A lysine at the end of a helix, just ahead of a glycine-rich tail, marks one edge of this binding site on a phage late-transcription coactivator. The binder is a nanobody. Every structure and binding outcome here is computed; nothing is measured.

Target sequence: MNSKEFSLIIEDIVKRHKDMSYVDAIVKYCEENTIEVETTARLITKQLKEKIQHQSAQLNLLKGGKPGVLP

Starting nanobody: QVQLQESGGGLVQAGGSLRLSCAGSGRTSSLSSMAWFRQAPGKEREFVSSIILQLGIGVYRDSVKGRFTIARDNAANAVYLQMNSLKPEDTAVYYCAAWEQYSDYDYWGQGTQVTVSS

The two are predicted to dock like this:
């Protein structure tokens, strides 16, 4: 499997599961196919990586901005 | 249970560098991400950087991109934050945090002080 094929699979999963993040889609694909998630790192295109980074940054900004939630 | 211990904070002049480390212990195999947050006096805690552990992908707030680098220590259950070109506005207590995939659980360290003098 090449990185283009991997990206198409992940995008399709995200399309079908509206509340699923790209990272969750990668994990789901790996679980369903008995693949170690770490081995997919080499298949992640620049475009997919940027989507992962953008989505994760947005979620992390929300975690840091919520009032009254401290360690 | 996961326990997080920060180290590497200190006093540095503007333009200088520091490296923060966060060591995890306990059931760390279930963690999906580790992150750095910071809180300056009188301000809300804010996200600085995170790493998606299984993929090795670093994520950064805009104001630190190009200056800070997050990475996992391959030999340990640890992450570090290399902070270059430090500015006085980077002064804060830096907290390590971690969370699990598909879970609401959050783990937090006690924090390490970073002070950047002009």

Numbering runs sequentially along each chain, not by an antibody scheme, and residues are the binder's unless marked as the target's. That lysine, target K63, initially meets the binder's framework and CDR3 loop, while CDR2 lies against the target's helices. Each variant is made from the parent sequence, the best design so far.

## Variant 1

Q: In CDR2, L55 rests on target I26, V37 and I44, and V59 on target Q53, S56 and A57. Is L55K+V59R predicted to bind more strongly than the parent sequence, or more weakly?

A: Far more weakly. No reliable pose emerges, perhaps because long, charged side chains suit these packed positions poorly.

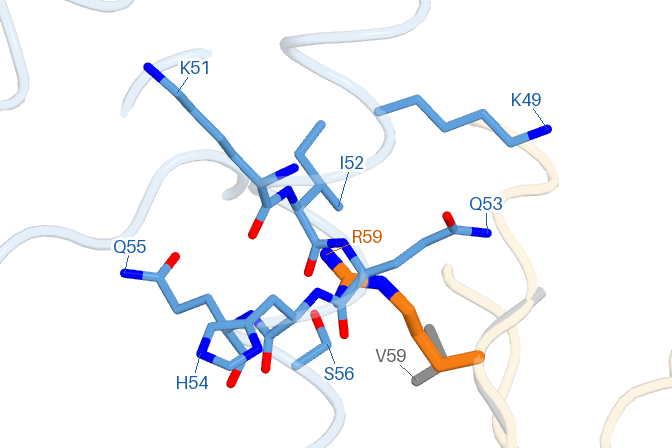
V59R, overlaid on the earlier pose near target Q53 and S56, with the old side chain gray, the new orange and target residues blue. Dashes in these pictures mark polar contacts in a single prediction; the text counts only contacts that most of the models share.

## Variant 2

Q: D106 in CDR3 forms a salt bridge with target K63. Could D106G cost the binder some of its predicted grip?

A: No, the grip tightens, and D106G is kept. Glycine only grazes target V69, so the contacts do not explain the gain.

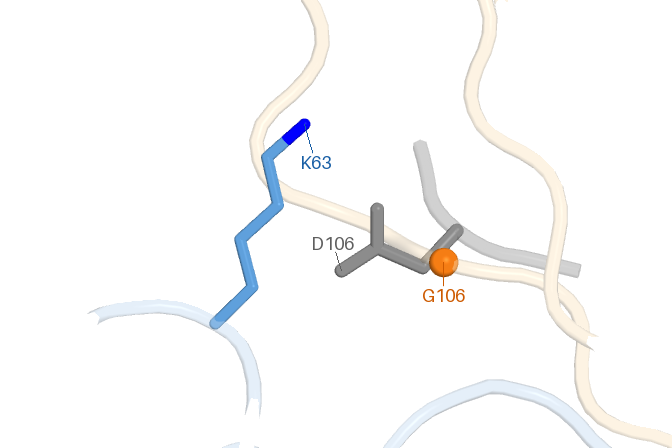
D106G beside target K63.

## Variant 3

Q: L55 touches target V37 and I44, while Y107 in CDR3 has no steady partner. Is predicted binding lost with L55S+Y107I?

A: Yes, it declines sharply. The binder finds no dependable pose, possibly because small, polar serine cannot replace leucine's hydrophobic packing, though Y107I may contribute.

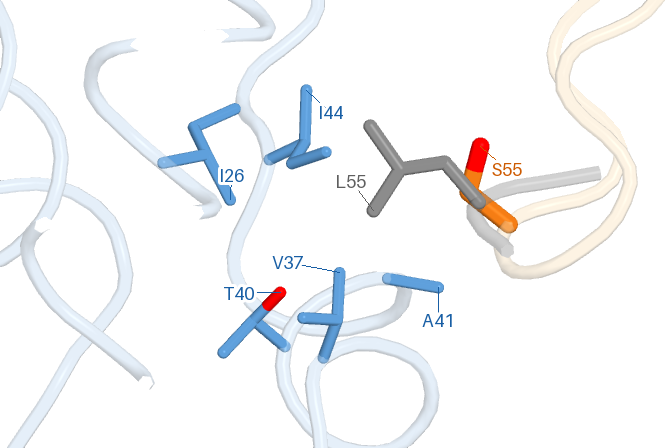
L55S, overlaid on the earlier pose near target I26, V37 and I44.

## Variant 4

Q: In CDR2, S50 hydrogen-bonds to target N60, and I57 nestles against target K49, I52 and Q53. Which label fits the prediction for S50T+I57W: beneficial, detrimental or neutral?

A: Strongly detrimental. No convincing pose remains. Tryptophan may be too bulky, or threonine's extra methyl may crowd target N60.

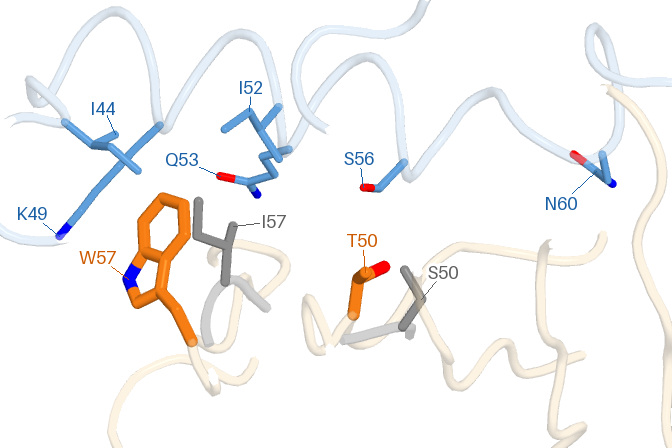
S50T+I57W with target K49, I52, Q53 and N60.

## Variant 5

Q: Binder I52 in CDR2 contacts target V23, and L55 contacts target V37 and I44. Which better describes I52V+L55G: a stronger predicted binder, or a weaker one?

A: A much weaker one. In a different pose, valine still meets target V23, but glycine merely brushes target V37 and E38. Losing leucine's side chain is the likelier cause.

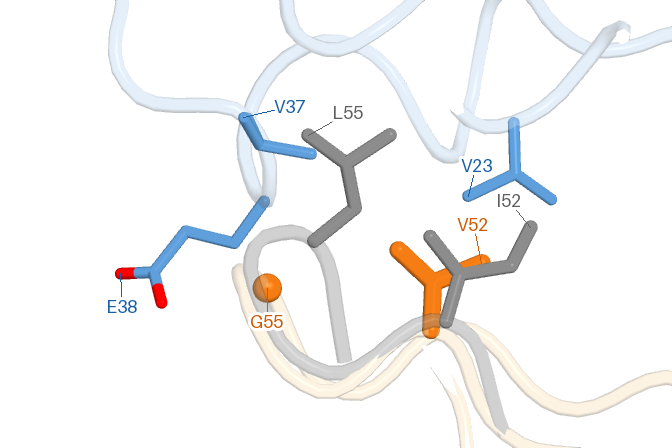
I52V+L55G near target V23, V37 and E38, with the old binder overlaid on the new pose.

## Variant 6

Q: S50 hydrogen-bonds to target N60, and G106 skims target V69. Could S50G+G106A loosen the modelled grip?

A: Yes, it loosens. Neither new residue holds a contact, the pose shifts, and F37 and Q54 leave target K63 and E38, respectively. The missing serine hydrogen bond is a plausible cause, though not an isolated one.

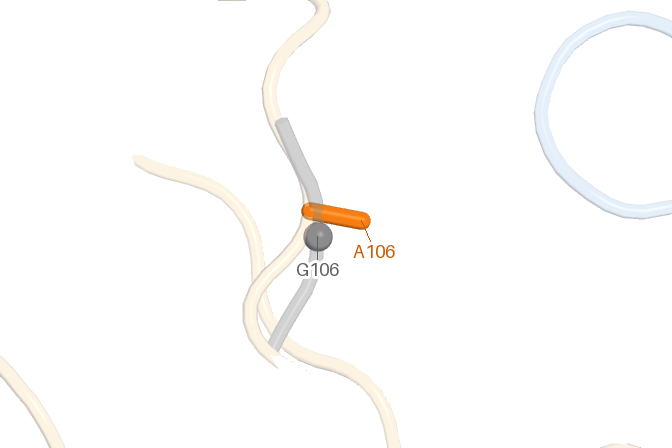
G106A, with no target residue close enough to draw.

## Variant 7

Q: I57 lies against target K49, I52 and Q53. Is computed binding lost with I57D?

A: Yes, it declines steeply, and no trustworthy pose is found. A short, charged side chain probably cannot replace isoleucine's packing against target I52 and the carbon stems of its neighbors.

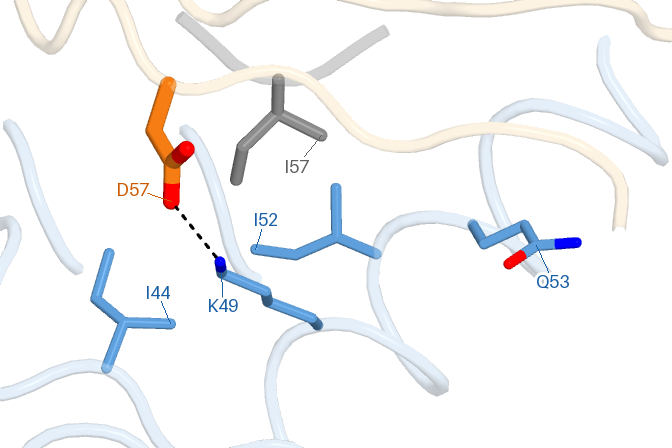
I57D with target I44, K49, I52 and Q53.

## Variant 8

Q: I57 touches target K49, I52 and Q53, and the adjacent G58 backbone hydrogen-bonds to target Q53. Is I57F+G58A predicted to be beneficial, detrimental or neutral?

A: Very detrimental. The backbone bond survives, phenylalanine meets target I44, K49 and I52, and Y102 bonds to the backbone of target K28. However, packing elsewhere on target E38, S56 and K63 is lost, suggesting that added bulk disturbs the wider fit.

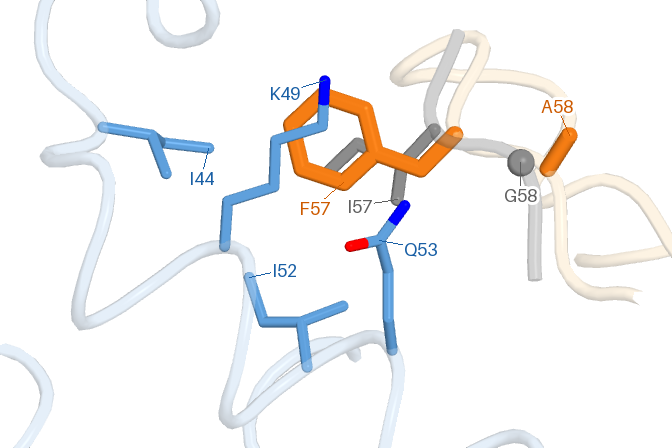
I57F+G58A with target I44, K49, I52 and Q53.

## Variant 9

Q: Q54 in CDR2 leans on target V37 and E38, and V59 on target Q53, S56 and A57. Is Q54I+V59H a stronger or weaker predicted binder than the parent sequence?

A: Far weaker, with no settled pose. Histidine may fit valine's space poorly, and isoleucine may be an unsuitable neighbor for charged target E38.

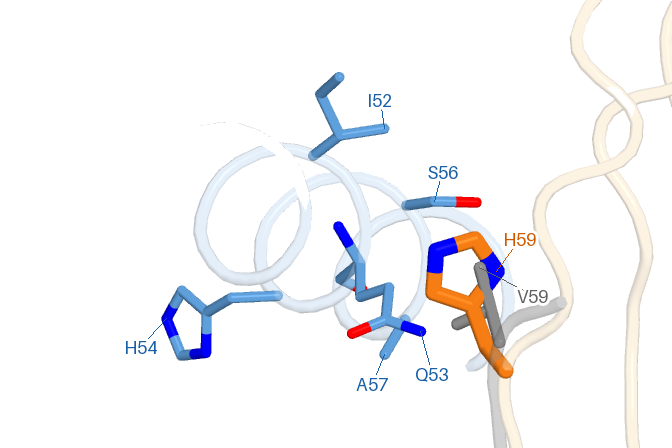
V59H with target Q53, S56 and A57.

## Variant 10

Q: S32 in CDR1 has no lasting contact, while Q101 in CDR3 hydrogen-bonds to target D24. Could S32A+Q101R cost some of the expected grip?

A: No, it tightens, and both replacements carry forward. R101 forms a salt bridge with target D24 and rests on target V27, while A32 stays out of contact. The charge pairing probably helps, although neither replacement is tested alone.

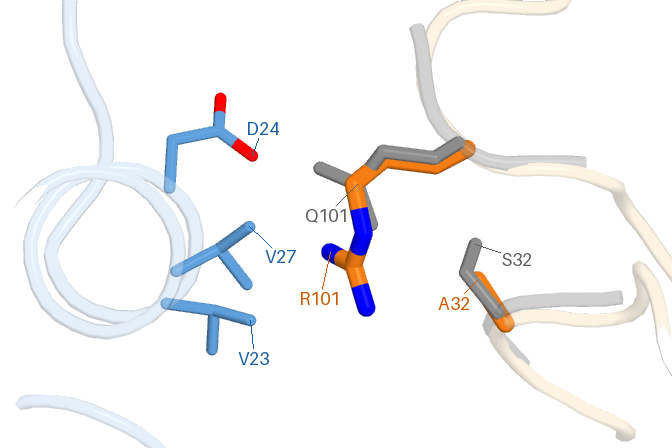
S32A+Q101R with target V23, D24 and V27.

## Variant 11

Q: Y105 in CDR3 sits against target G68. Is modelled binding lost with Y105F?

A: No, it is roughly preserved, and the parent sequence stays. That contact disappears, as do those of R101 and Y102 with target D24. The contacts leave the tie unexplained and suggest that the R101 salt bridge is not essential.

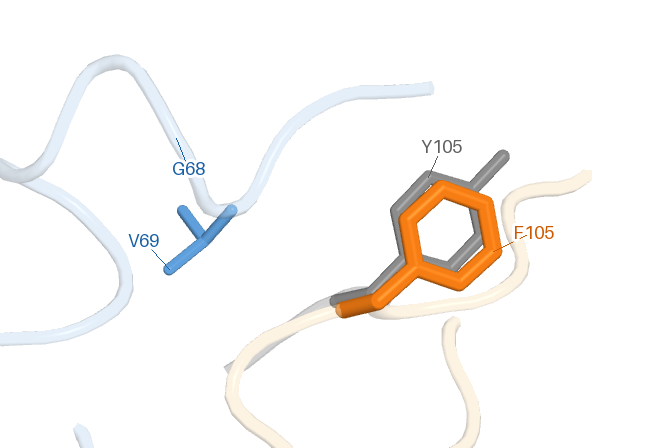
Y105F with target G68 and V69.

## Variant 12

Q: In the parent sequence, neither S33 in CDR1 nor W99 in CDR3 consistently touches the target. Which predicted label suits S33D+W99R: beneficial, detrimental or neutral?

A: Beneficial, and both are kept. D33 has no steady partner, and R99 lies near the like charge of target K63. The gain may be indirect: D104 now forms a salt bridge with that lysine, and framework R61 meets target L61.

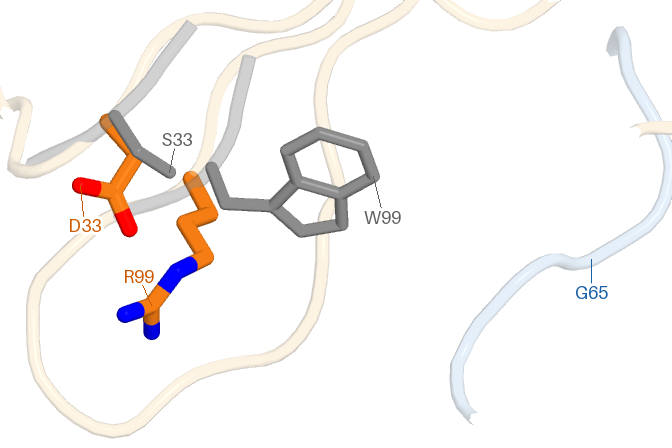
S33D+W99R with target G65.

## Variant 13

Q: Y107 makes no stable target contact. Does Y107F give a stronger predicted binder, or a weaker one?

A: Neither; it is about equivalent and is not kept. Phenylalanine also lacks a partner, so the hydroxyl appears dispensable.

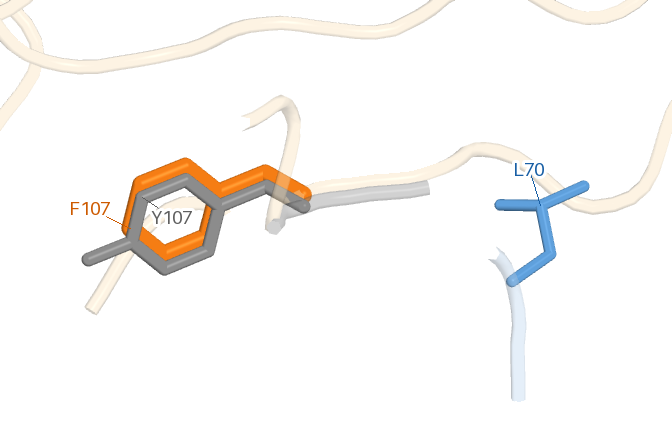
Y107F with target L70.

## Variant 14

Q: D104 in CDR3 pairs with the charge of target K63. Could D104H cost the binder some computed grip?

A: Yes, it loosens greatly. Histidine holds no contact and the pose shifts. Despite new packing on target T40, A41 and S56, framework F37 leaves target G64, and F47 leaves target N60 and L61. The salt bridge probably anchors this edge.

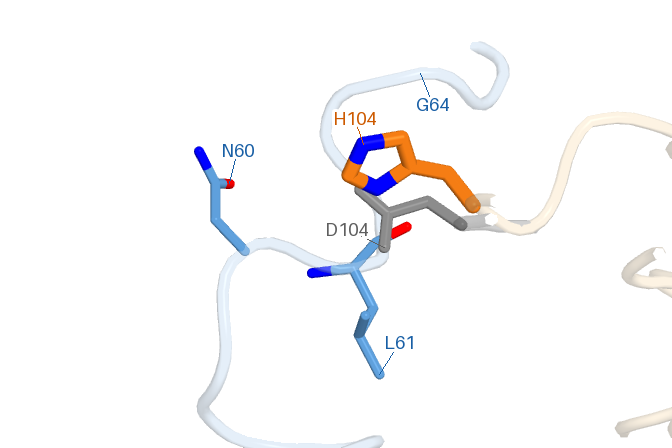
D104H near target N60, L61 and G64, with the old binder overlaid on the new pose.

## Variant 15

Q: In CDR3, Y102 touches target D24, while G106 now has no regular partner. Is predicted binding lost with Y102G+G106S?

A: No, it stays about level, and the parent sequence stands. Neither new residue engages the target, suggesting that the tyrosine's packing adds little.

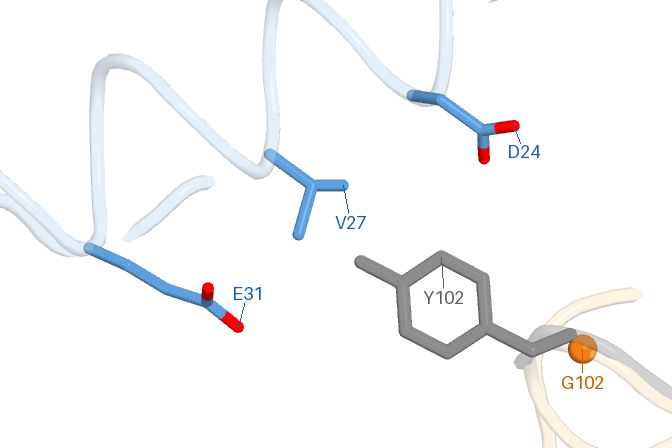
Y102G with target D24, V27 and E31.

## Variant 16

Q: I57 rests on target K49, I52 and Q53, and R101 pairs with target D24. Is I57D+R101H expected to be beneficial, detrimental or neutral?

A: Severely detrimental. D57 gains a salt bridge with target K49 but leaves target I52 and Q53, while H101 touches target V27 without bridging to target D24. As I57D also fares badly alone, the new charge pair seems a poor substitute for hydrophobic packing.

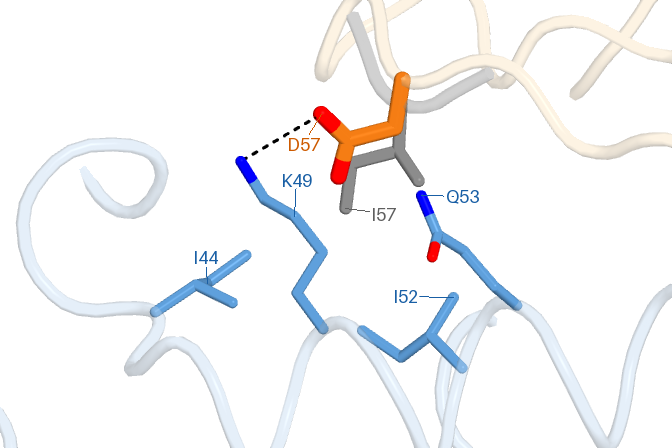
I57D with target I44, K49, I52 and Q53.

## Variant 17

Q: V59 fits against target Q53, S56 and A57. Which describes V59L better: a stronger modelled binder, or a weaker one?

A: A far weaker one. Leucine keeps target Q53 and S56 but loses target A57, and F47 and R61 leave target L61. Despite new contacts elsewhere with target I26 and L70, the longer side chain seems to pry the framework away.

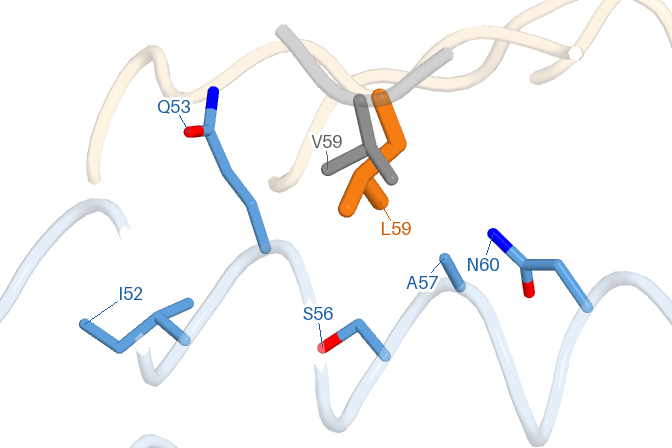
V59L with target Q53, S56, A57 and N60.

## Variant 18

Q: Y102 lies on target D24, and D104 bridges to target K63. Could Y102D+D104Y weaken the predicted grip?

A: Yes, by a wide margin. D102 makes a backbone hydrogen bond to target D24 but brings like charges together, and Y104 merely leans on target K63. The pose shifts, and R61 leaves target L61. Repulsion and the lost salt bridge may both contribute.

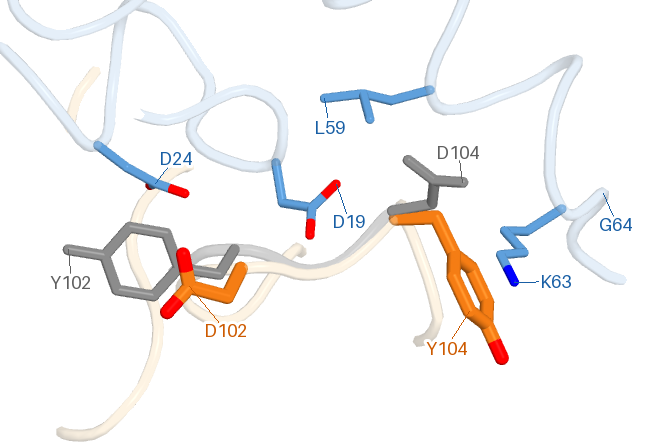
Y102D+D104Y near target D24 and K63, with the old binder overlaid on the new pose.

## Variant 19

Q: V59 contacts target Q53, S56 and A57. Is expected binding lost with V59H alone?

A: Yes, it declines sharply. Histidine retains only target S56, and F47 and R61 lose target L61, although Y105 gains a hydrogen bond to target N60. As with leucine, the space seems too tight.

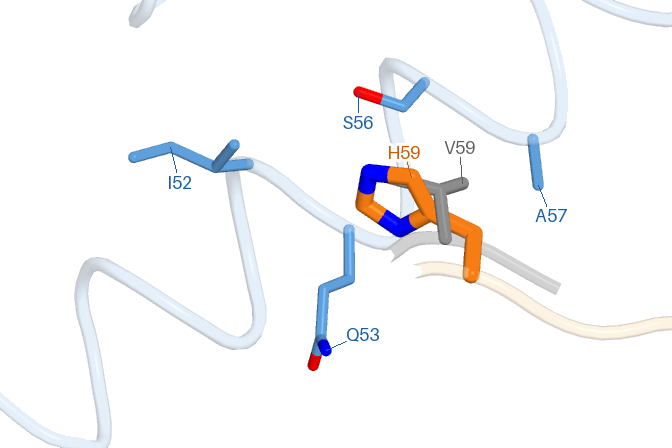
V59H with target I52, Q53, S56 and A57.

## The best design

Variant 12 is best overall, carrying S32A+S33D+W99R+Q101R+D106G. It is predicted to bind far better than the starting nanobody, with a confidently modelled interface.

Final sequence: QVQLQESGGGLVQAGGSLRLSCAGSGRTSSLADMAWFRQAPGKEREFVSSIILQLGIGVYRDSVKGRFTIARDNAANAVYLQMNSLKPEDTAVYYCAARERYSDYGYWGQGTQVTVSS

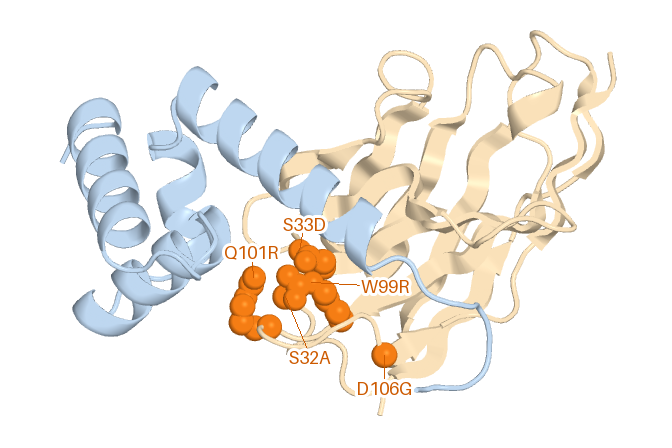
The final complex, with the target pale blue, the binder pale orange and side chains that differ from the start as orange spheres.

## What this target wants

The predictions favor a closely fitted, aliphatic CDR2: L55 against target I44, I57 against target K49, I52 and Q53, and V59 against target Q53, S56 and A57. Single replacements support I57 and V59, whereas the case for L55 rests on paired ones. Around this core, S50 hydrogen-bonds to target N60, the G58 backbone bonds to target Q53, and framework F47 and R61 cover target L61.

In CDR3, they favor complementary charges: an acid at 104 for target K63 and, less certainly, arginine at 101 for target D24. Glycine is preferred to aspartate at 106, while positions 102, 105 and 107 tolerate some change.

They disfavor charging or shrinking the CDR2 core, adding bulk at 57 or 59, removing the acid at 104 and, possibly, placing another acid beside target D24.